Student: The target is a bacterial DUF4143 domain-containing protein, with this sequence: MAALGLGPDDLLADLNTFGLLFETMCVRDLRVYADSLQGNVYHYRDKNGLECDAVVHLRNGSYGLVEIKLGGDRLIEEGAQTLLRLARKIDVTKMKVPSFLMVLTGTSKYAFRREDGVLVVPVGCLKD

The starting minibinder is: DENSALALAIMIALAIAARRGSEEELEEFYERQMENLKDELSEEEIKEIEALFEKLKEKKKKR

Here is the predicted structure of the unmutated complex.
């Protein structure tokens, strides 16, 4: 662990680092969950730079697309739009439709479904 | 199918909550999600979520 006694530019870098650590934590947790179901978690990036933080594959062939956002309405909206863009680009002649599109977030109290169908799902017990 | 997706999302959230909090915090999180979402879930999906919740509680007791 690095010491973080830093100035204003370092504080901005710390906020970006904090987001990356949150994503890493969530991906690790997703892998533990998927492993308990004999599934897998993959990171997705295509040649055009379109990226998904985690693709959760299940043993039955189903899969879901996950974006991980620390929180706040803006980041959740950005994550949802990324997932919708990804879903629109899936070639359904070659792949199943994703079983879920989900934003994992650190700030929501309840899981809910957006009007566009994207699930917003809290990472519980983060207030520690 | 839409109902399966919601149940799976809740189960994922429970698994993550179990890694982060106490048994009491996990239980409060579980109850909050089920109260908010139970009307959108089938009886079978509710049973699956309950089974996972109980398994997660058991693992926390054993450490």
């Amino acid at each position: 662990m690095a010491a973080l006694g830093l100035g204003p530019d370092d504080l901005l870098a710390d906020l970006n680092t904090f987001g990356l650590l949150f994503e890493t934590m969530c991906v690790r947790d997703l892998r533990v969950y998927a492993d308990s179901l004999q599934g897998n978690v993959y990171h997705y990036r295509d040649k055009n730079g379109l990226e998904c933080d985690a693709v959760v594959h299940l043993r039955n062939g189903s899969y879901g697309l996950v974006e991980i956002k620390l929180g706040g309405d803006r980041l959740i909206e950005e994550g949802a739009q990324t997932l919708l863009r990804l879903a629109r680009k899936i070639d359904v002649t070659k792949m199943k439709v994703p079983s879920f599109l989900m934003v994992l977030t650190g700030t929501s109290k309840y899981a809910f479904r957006r009007e566009d169908g994207v699930l917003v799902v809290p990472v519980g017990c983060l207030k520690d | 199918d839409e109902n399966s997706a919601l149940a799976l999302a809740i189960m994922i959230a429970l698994a993550i909550a179990a890694r982060r909090g106490s048994e009491e915090e996990l239980e409060e999180f579980y109850e909050r999600q089920m109260e908010n979402l139970k009307d959108e879930l089938s009886e079978e999906e509710i049973k699956e979520i309950e089974a996972l919740f109980e398994k997660l509680k058991e693992k926390k007791k054993k450490r």

Tutor: Every structure and outcome here is computed rather than measured, a model's prediction of how well the two chains fit together.

Student: The first round makes the binder edits A9F and L52Y. A9, in helix 1, grazes the target's M102, L119 and V121, while L52, in helix 3, has no lasting target contact. Is the target predicted to be bound less tightly?

Tutor: Yes, less tightly, so the starting sequence remains the working design. The model cannot place the variant reliably. A phenyl ring may be too large for the space alanine occupies, though L52Y could also contribute.

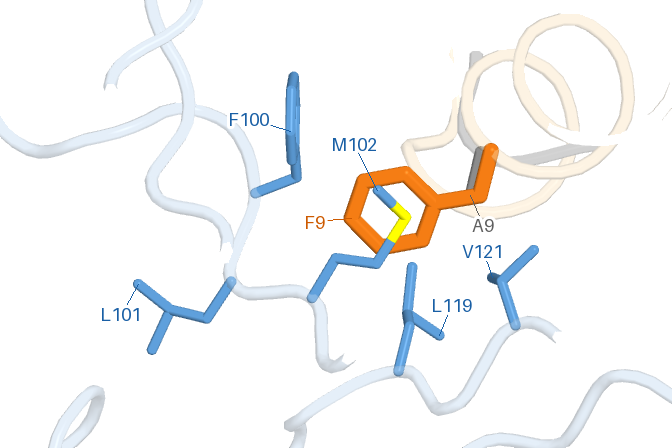
A9F is shown near the target's F100, M102, L119 and V121, with the old side chain gray, the new one orange and target residues blue. Each close-up shows one of several predicted models, with close polar atoms joined by dashes; only those that persist from model to model count as bonds in the text.

Student: Next come M11V and F29T. M11 brushes the target's Y33, and F29, in helix 2, rests on its P122 and G124. Is this variant predicted to bind worse than the working design?

Tutor: Yes, worse, and its position on the target is uncertain. Threonine probably cannot cover that proline and glycine as a broad ring does, but M11V may share the blame.

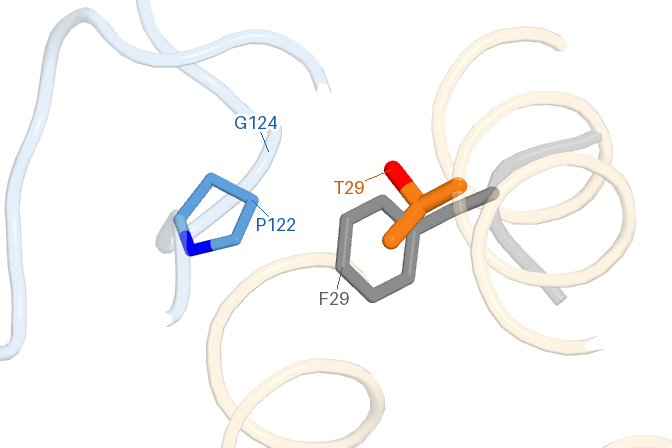
F29T is shown with the target's P122 and G124.

Student: Consider L8D and I16Y in helix 1. L8 lies against the target's Y33, L58 and F100, and I16 against its D29, L104 and V123. Do they raise, lower or preserve predicted binding?

Tutor: They lower it, and no dependable arrangement emerges. Aspartate would put a charge among greasy side chains, and tyrosine may crowd the space isoleucine fills. Either could be enough.

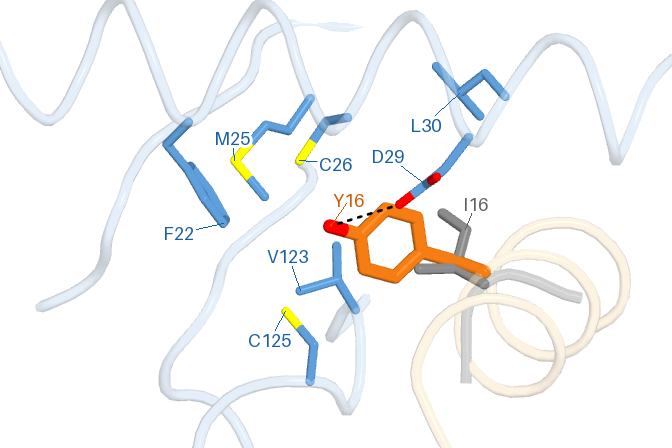
I16Y is shown among target residues including M25, D29, L30 and V123.

Student: A5 touches the target's F100, and R32 leans on its K109, hydrogen bonding to that residue's backbone. Could A5Q and R32I cost the binder some grip?

Tutor: No, the predicted grip tightens, and both edits enter the working design. Q5 hydrogen bonds to the backbone of the target's S99, I32 only skims K109 and Y110, and the binder's L37 now meets Y110. Glutamine's reach may outweigh the lost arginine bond, although neither edit is tested alone.

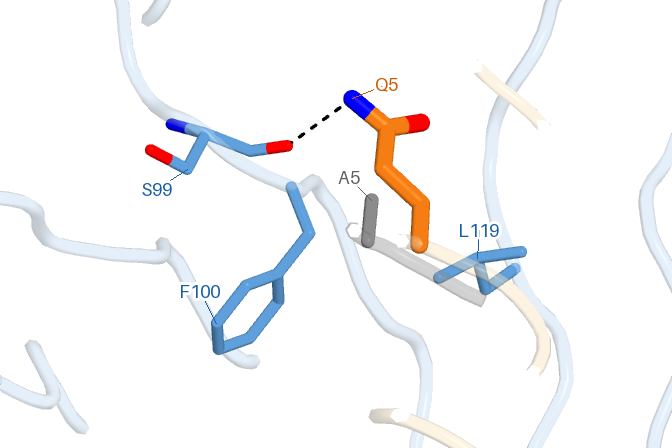
A5Q is shown with the target's S99, F100 and L119.

Student: A17 sits against the target's G124 and C125. R20 touches its M25 and C125, hydrogen bonds to the M25 backbone and forms a salt bridge with D29. Will the model expect looser binding after A17S and R20D?

Tutor: Yes, looser, so both are dropped. S17 hydrogen bonds to the G124 backbone, and D20 keeps touching M25 and C125 while pairing with the target's R28. But D20 also brings a negative charge close to D29, and swapping attraction for repulsion there plausibly outweighs the gains.

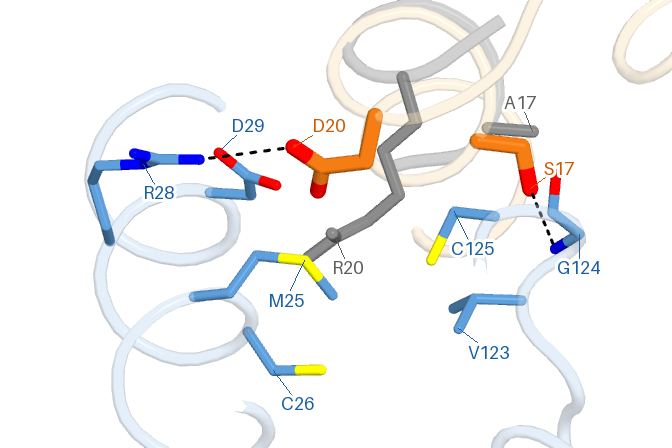
R20D and A17S are shown with target residues including M25, R28, D29, G124 and C125.

Student: R19 lies on the target's D29 and V32, forming a salt bridge with D29 but sitting near the positive R28. E25 touches its C125. Is the variant with R19Y and E25W a worse binder in the model?

Tutor: Yes, far worse, with no trustworthy placement. Tyrosine cannot supply the charge that pairs with D29, and tryptophan adds much bulk near C125. Their effects cannot be separated.

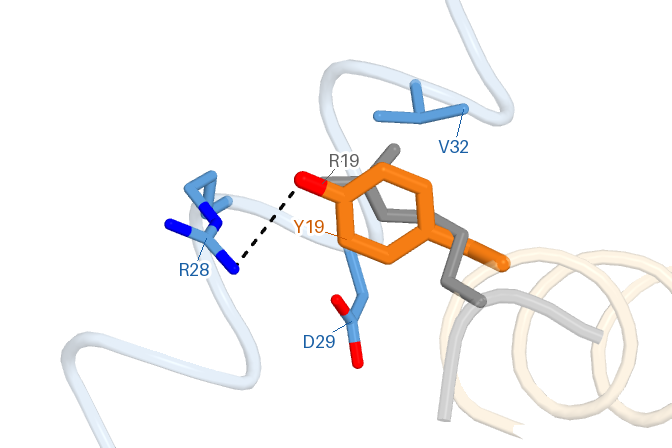
R19Y is shown with the target's R28, D29 and V32.

Student: Take L8I and Q33N. L8 rests on the target's F100. Q33 lies against its Y110 and hydrogen bonds to the backbone of K109 and A111. Does predicted binding rise, fall or hold?

Tutor: It falls sharply, and the model loses confidence in where the binder sits. Both edits look conservative, yet asparagine is a carbon shorter and may not reach that backbone, while isoleucine branches nearer the helix and may fit F100 poorly.

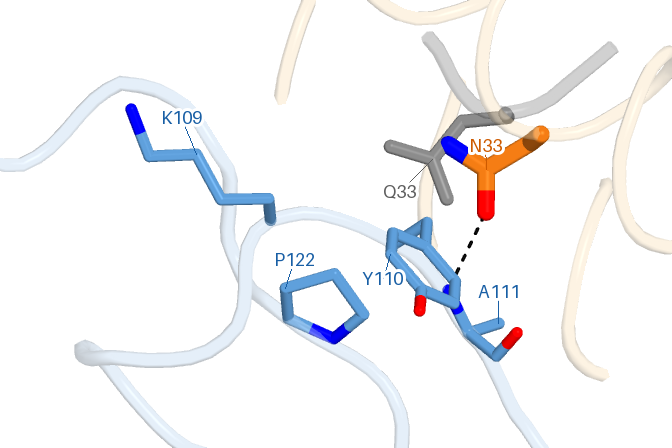
Q33N is shown with the target's K109, Y110, A111 and P122.

Student: A15 contacts the target's Y33, and L37 its Y110 and A111. Might A15F and L37N loosen the modelled grip?

Tutor: No, it is predicted to tighten greatly, and both join the working design. F15 spreads across V32, Y33 and S36 on a target helix, and N37 hydrogen bonds to the A111 backbone. Elsewhere, the binder's E2 trades its backbone hydrogen bond with the target's R113 for a salt bridge, and R20 loses its bond to M25. The ring probably buries surface that alanine leaves open, though the new polar contacts may help too.

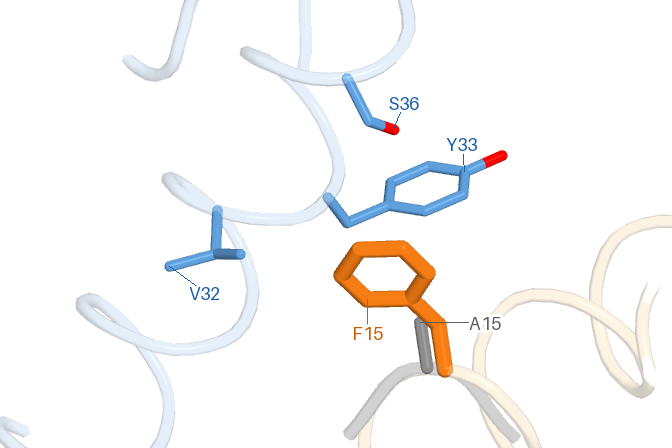
A15F is shown with the target's V32, Y33 and S36.

Student: Now A17E and K47R. A17 nestles against the target's G124 and C125, while K47, in helix 3, makes no consistent contact. Is the target expected to be held less tightly?

Tutor: Yes, less tightly. R47 stays clear of the target, and E17 only grazes G124. The binder's I16, R20 and F29 lose their contacts with L104, M25 and G124 respectively, suggesting that the larger side chain props the surfaces apart.

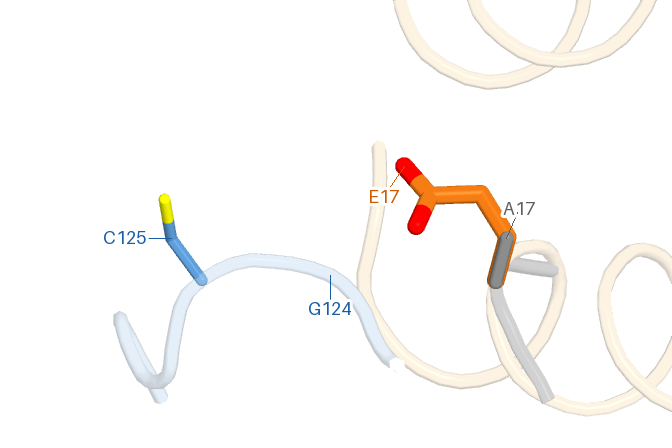
A17E is shown with the target's G124 and C125.

Student: R19 still touches the target's V32 and pairs with D29, and E25 now forms a salt bridge with its K127. Does a variant with R19F and E25L fare worse in the predictions?

Tutor: Yes, far worse. F19 lies on D29 and V32, and L25 on C125, but both salt bridges are gone, as is the one between the binder's E2 and the target's R113. Nonpolar contact seems a poor substitute for charge pairing here.

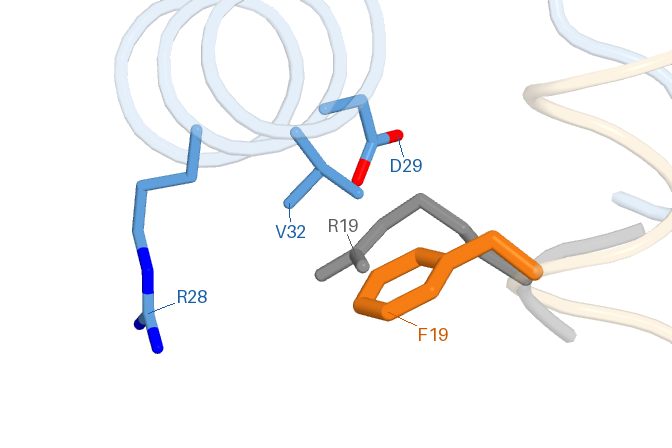
R19F is shown with the target's R28, D29 and V32.

Student: Consider F29N and Q33V. F29 covers the target's P122 and G124, and Q33 touches its Y110 while bonding to the K109 and A111 backbone. Is computed binding raised, lowered or preserved?

Tutor: Lowered a great deal, leaving the arrangement unresolved. Asparagine lacks the ring's nonpolar face, and valine's side chain cannot hydrogen bond. Both losses echo earlier rounds, though neither position is changed alone.

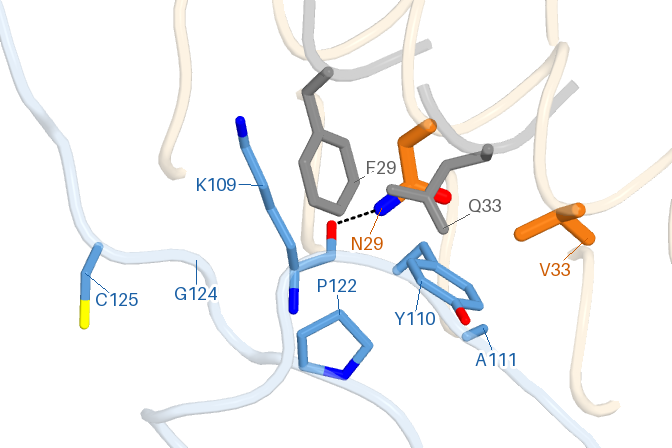
Q33V and F29N are shown with the target's K109, Y110, A111, P122, G124 and C125.

Student: With A17 against the target's G124 and C125, and N36 against its Y110, could A17K and N36H cost some grip?

Tutor: Yes, the predicted grip loosens. H36 keeps the Y110 contact, but K17 hardly reaches G124, and the binder's A13, I16 and F29 come away from P122, L104 and G124 respectively. Lysine and glutamate disturb similar contacts despite opposite charges, which points to size as the problem.

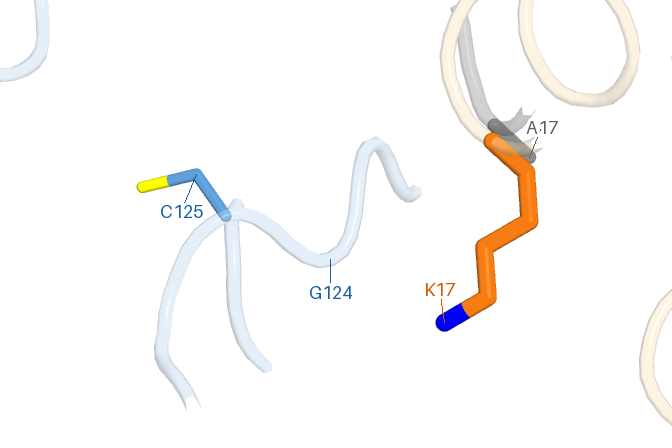
A17K is shown with the target's G124 and C125.

Student: E2 lies against the target's R113 and forms a salt bridge with it, and I10 brushes its A111. Will predicted binding be less tight after E2P and I10V?

Tutor: No, tighter, and the working design takes both. P2 still touches R113, without the salt bridge, and V10 still brushes A111. The contacts do not explain the gain.

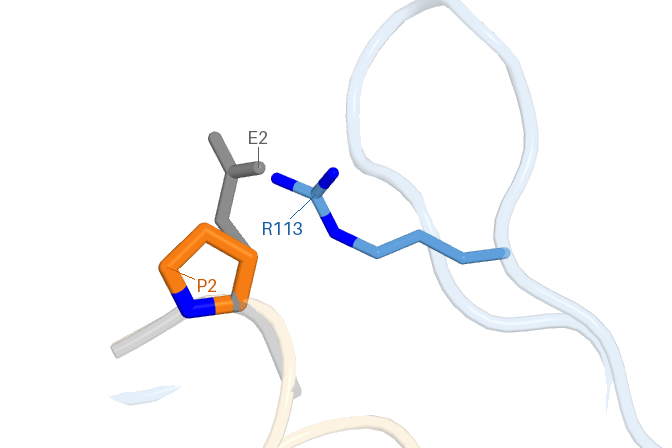
E2P is shown with the target's R113.

Student: Next are F15H and R19F. F15 spans the target's V32, Y33 and S36, and R19 touches its V32 and pairs with D29. Is this variant predicted to bind worse?

Tutor: Yes, worse. H15 retains only Y33, F19 retains only V32, and the binder's A17 slips off the target's C125. Reduced nonpolar cover and the missing salt bridge probably both matter.

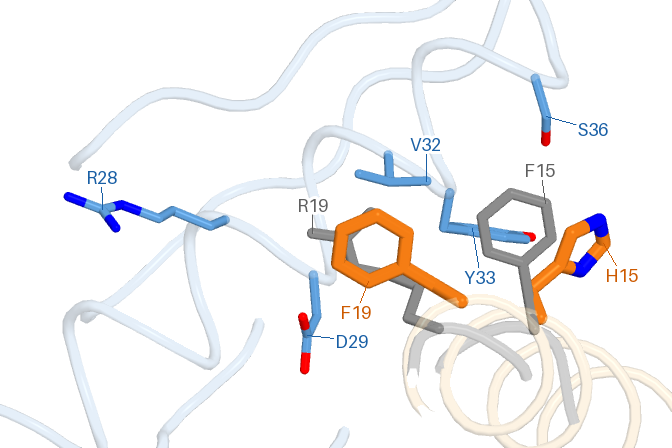
R19F and F15H are shown with the target's R28, D29, V32, Y33 and S36.

Student: Take P2A and E24K. P2 rests on the target's R113, and E24, in helix 2, has no regular contact. Do they raise, lower or preserve predicted binding?

Tutor: They roughly preserve it, and the working design stays unchanged. A2 also rests on R113, and K24 remains off the interface. Proline's ring therefore seems unnecessary at position 2.

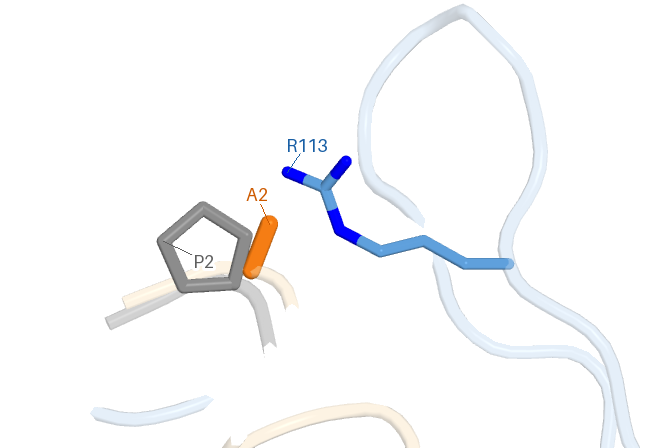
P2A is shown with the target's R113.

Student: Neither E35 in helix 2 nor L52 in helix 3 consistently touches the target. Could E35K and L52S weaken the grip?

Tutor: No, the predicted grip stays about the same, and neither is kept. The new side chains also stay clear of the target, which likely explains the tolerance.

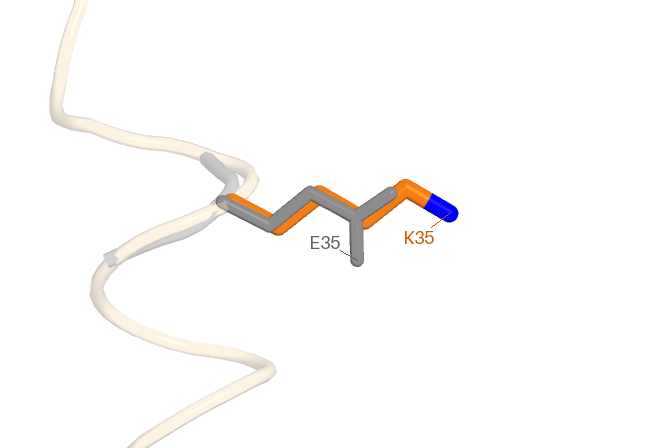
E35K is shown, with no target residue close enough to be drawn.

Student: Q5 hydrogen bonds to the target's S99 backbone and touches its F100 and L119, while F15 covers V32, Y33 and S36. Is the target expected to be bound less tightly after Q5N and F15V?

Tutor: Yes, less tightly. N5 keeps S99 and L119 but loses F100, and V15 touches only Y33. The binder's P2 gains a backbone hydrogen bond with R113 and its L8 meets Y33, yet these apparently cannot offset the surface the shorter side chains give up.

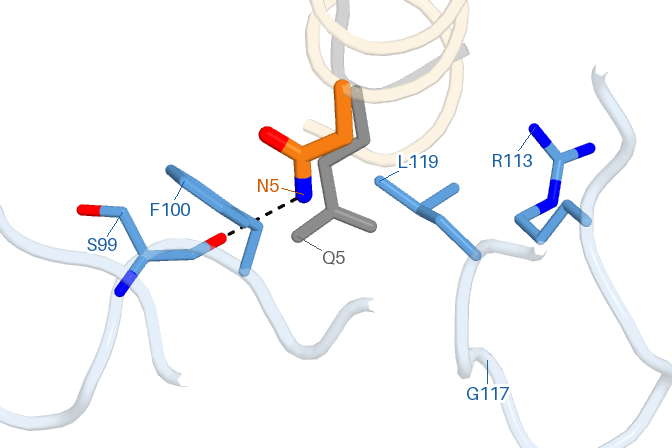
Q5N is shown with the target's S99, F100, R113, G117 and L119.

Student: Which design comes out best overall?

Tutor: The working design, carrying E2P, A5Q, I10V, A15F, R32I and L37N. It has a confidently modelled interface and is predicted to bind far better than the start: DPNSQLALAVMIALFIAARRGSEEELEEFYEIQMENNKDELSEEEIKEIEALFEKLKEKKKKR

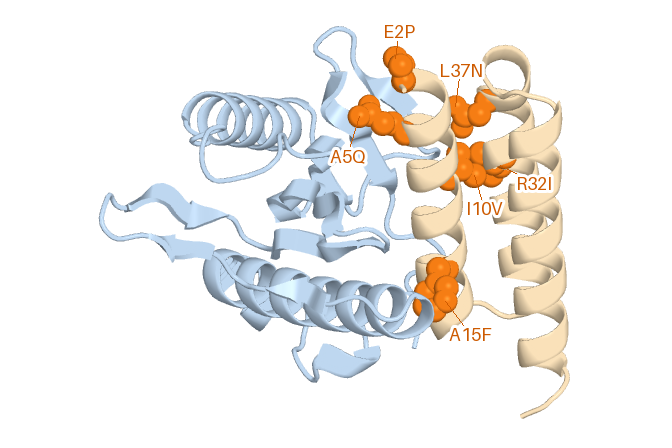
The whole final complex is shown with the target pale blue, the binder pale orange and side chains that differ from the start as orange spheres.

Student: What does this target want from a binder?

Tutor: Since edits come in pairs, each preference is an inference. Along helix 1, the predictions favor a nonpolar face: L8 on the target's F100, I12 on Y33 and M102, a large hydrophobic ring at 15 over V32, Y33 and S36, and I16 against L104 and V123. They favor alanine at 9 and 17, where room appears tight, and arginines at 19 and 20 to pair with the target's D29.

On helix 2, they favor phenylalanine at 29 over the target's P122 and G124, and perhaps glutamate at 25. Amides that reach the target's backbone also recur: Q33 to K109 and A111, N37 to A111 and, on helix 1, Q5 to S99.

Binder positions 24, 35 and 52 tolerate at least some change. The predictions argue against bulk at 9 or 17, a negative charge at 8 or 20, aromatic replacements for R19, and smaller side chains at 15, 29 or 33.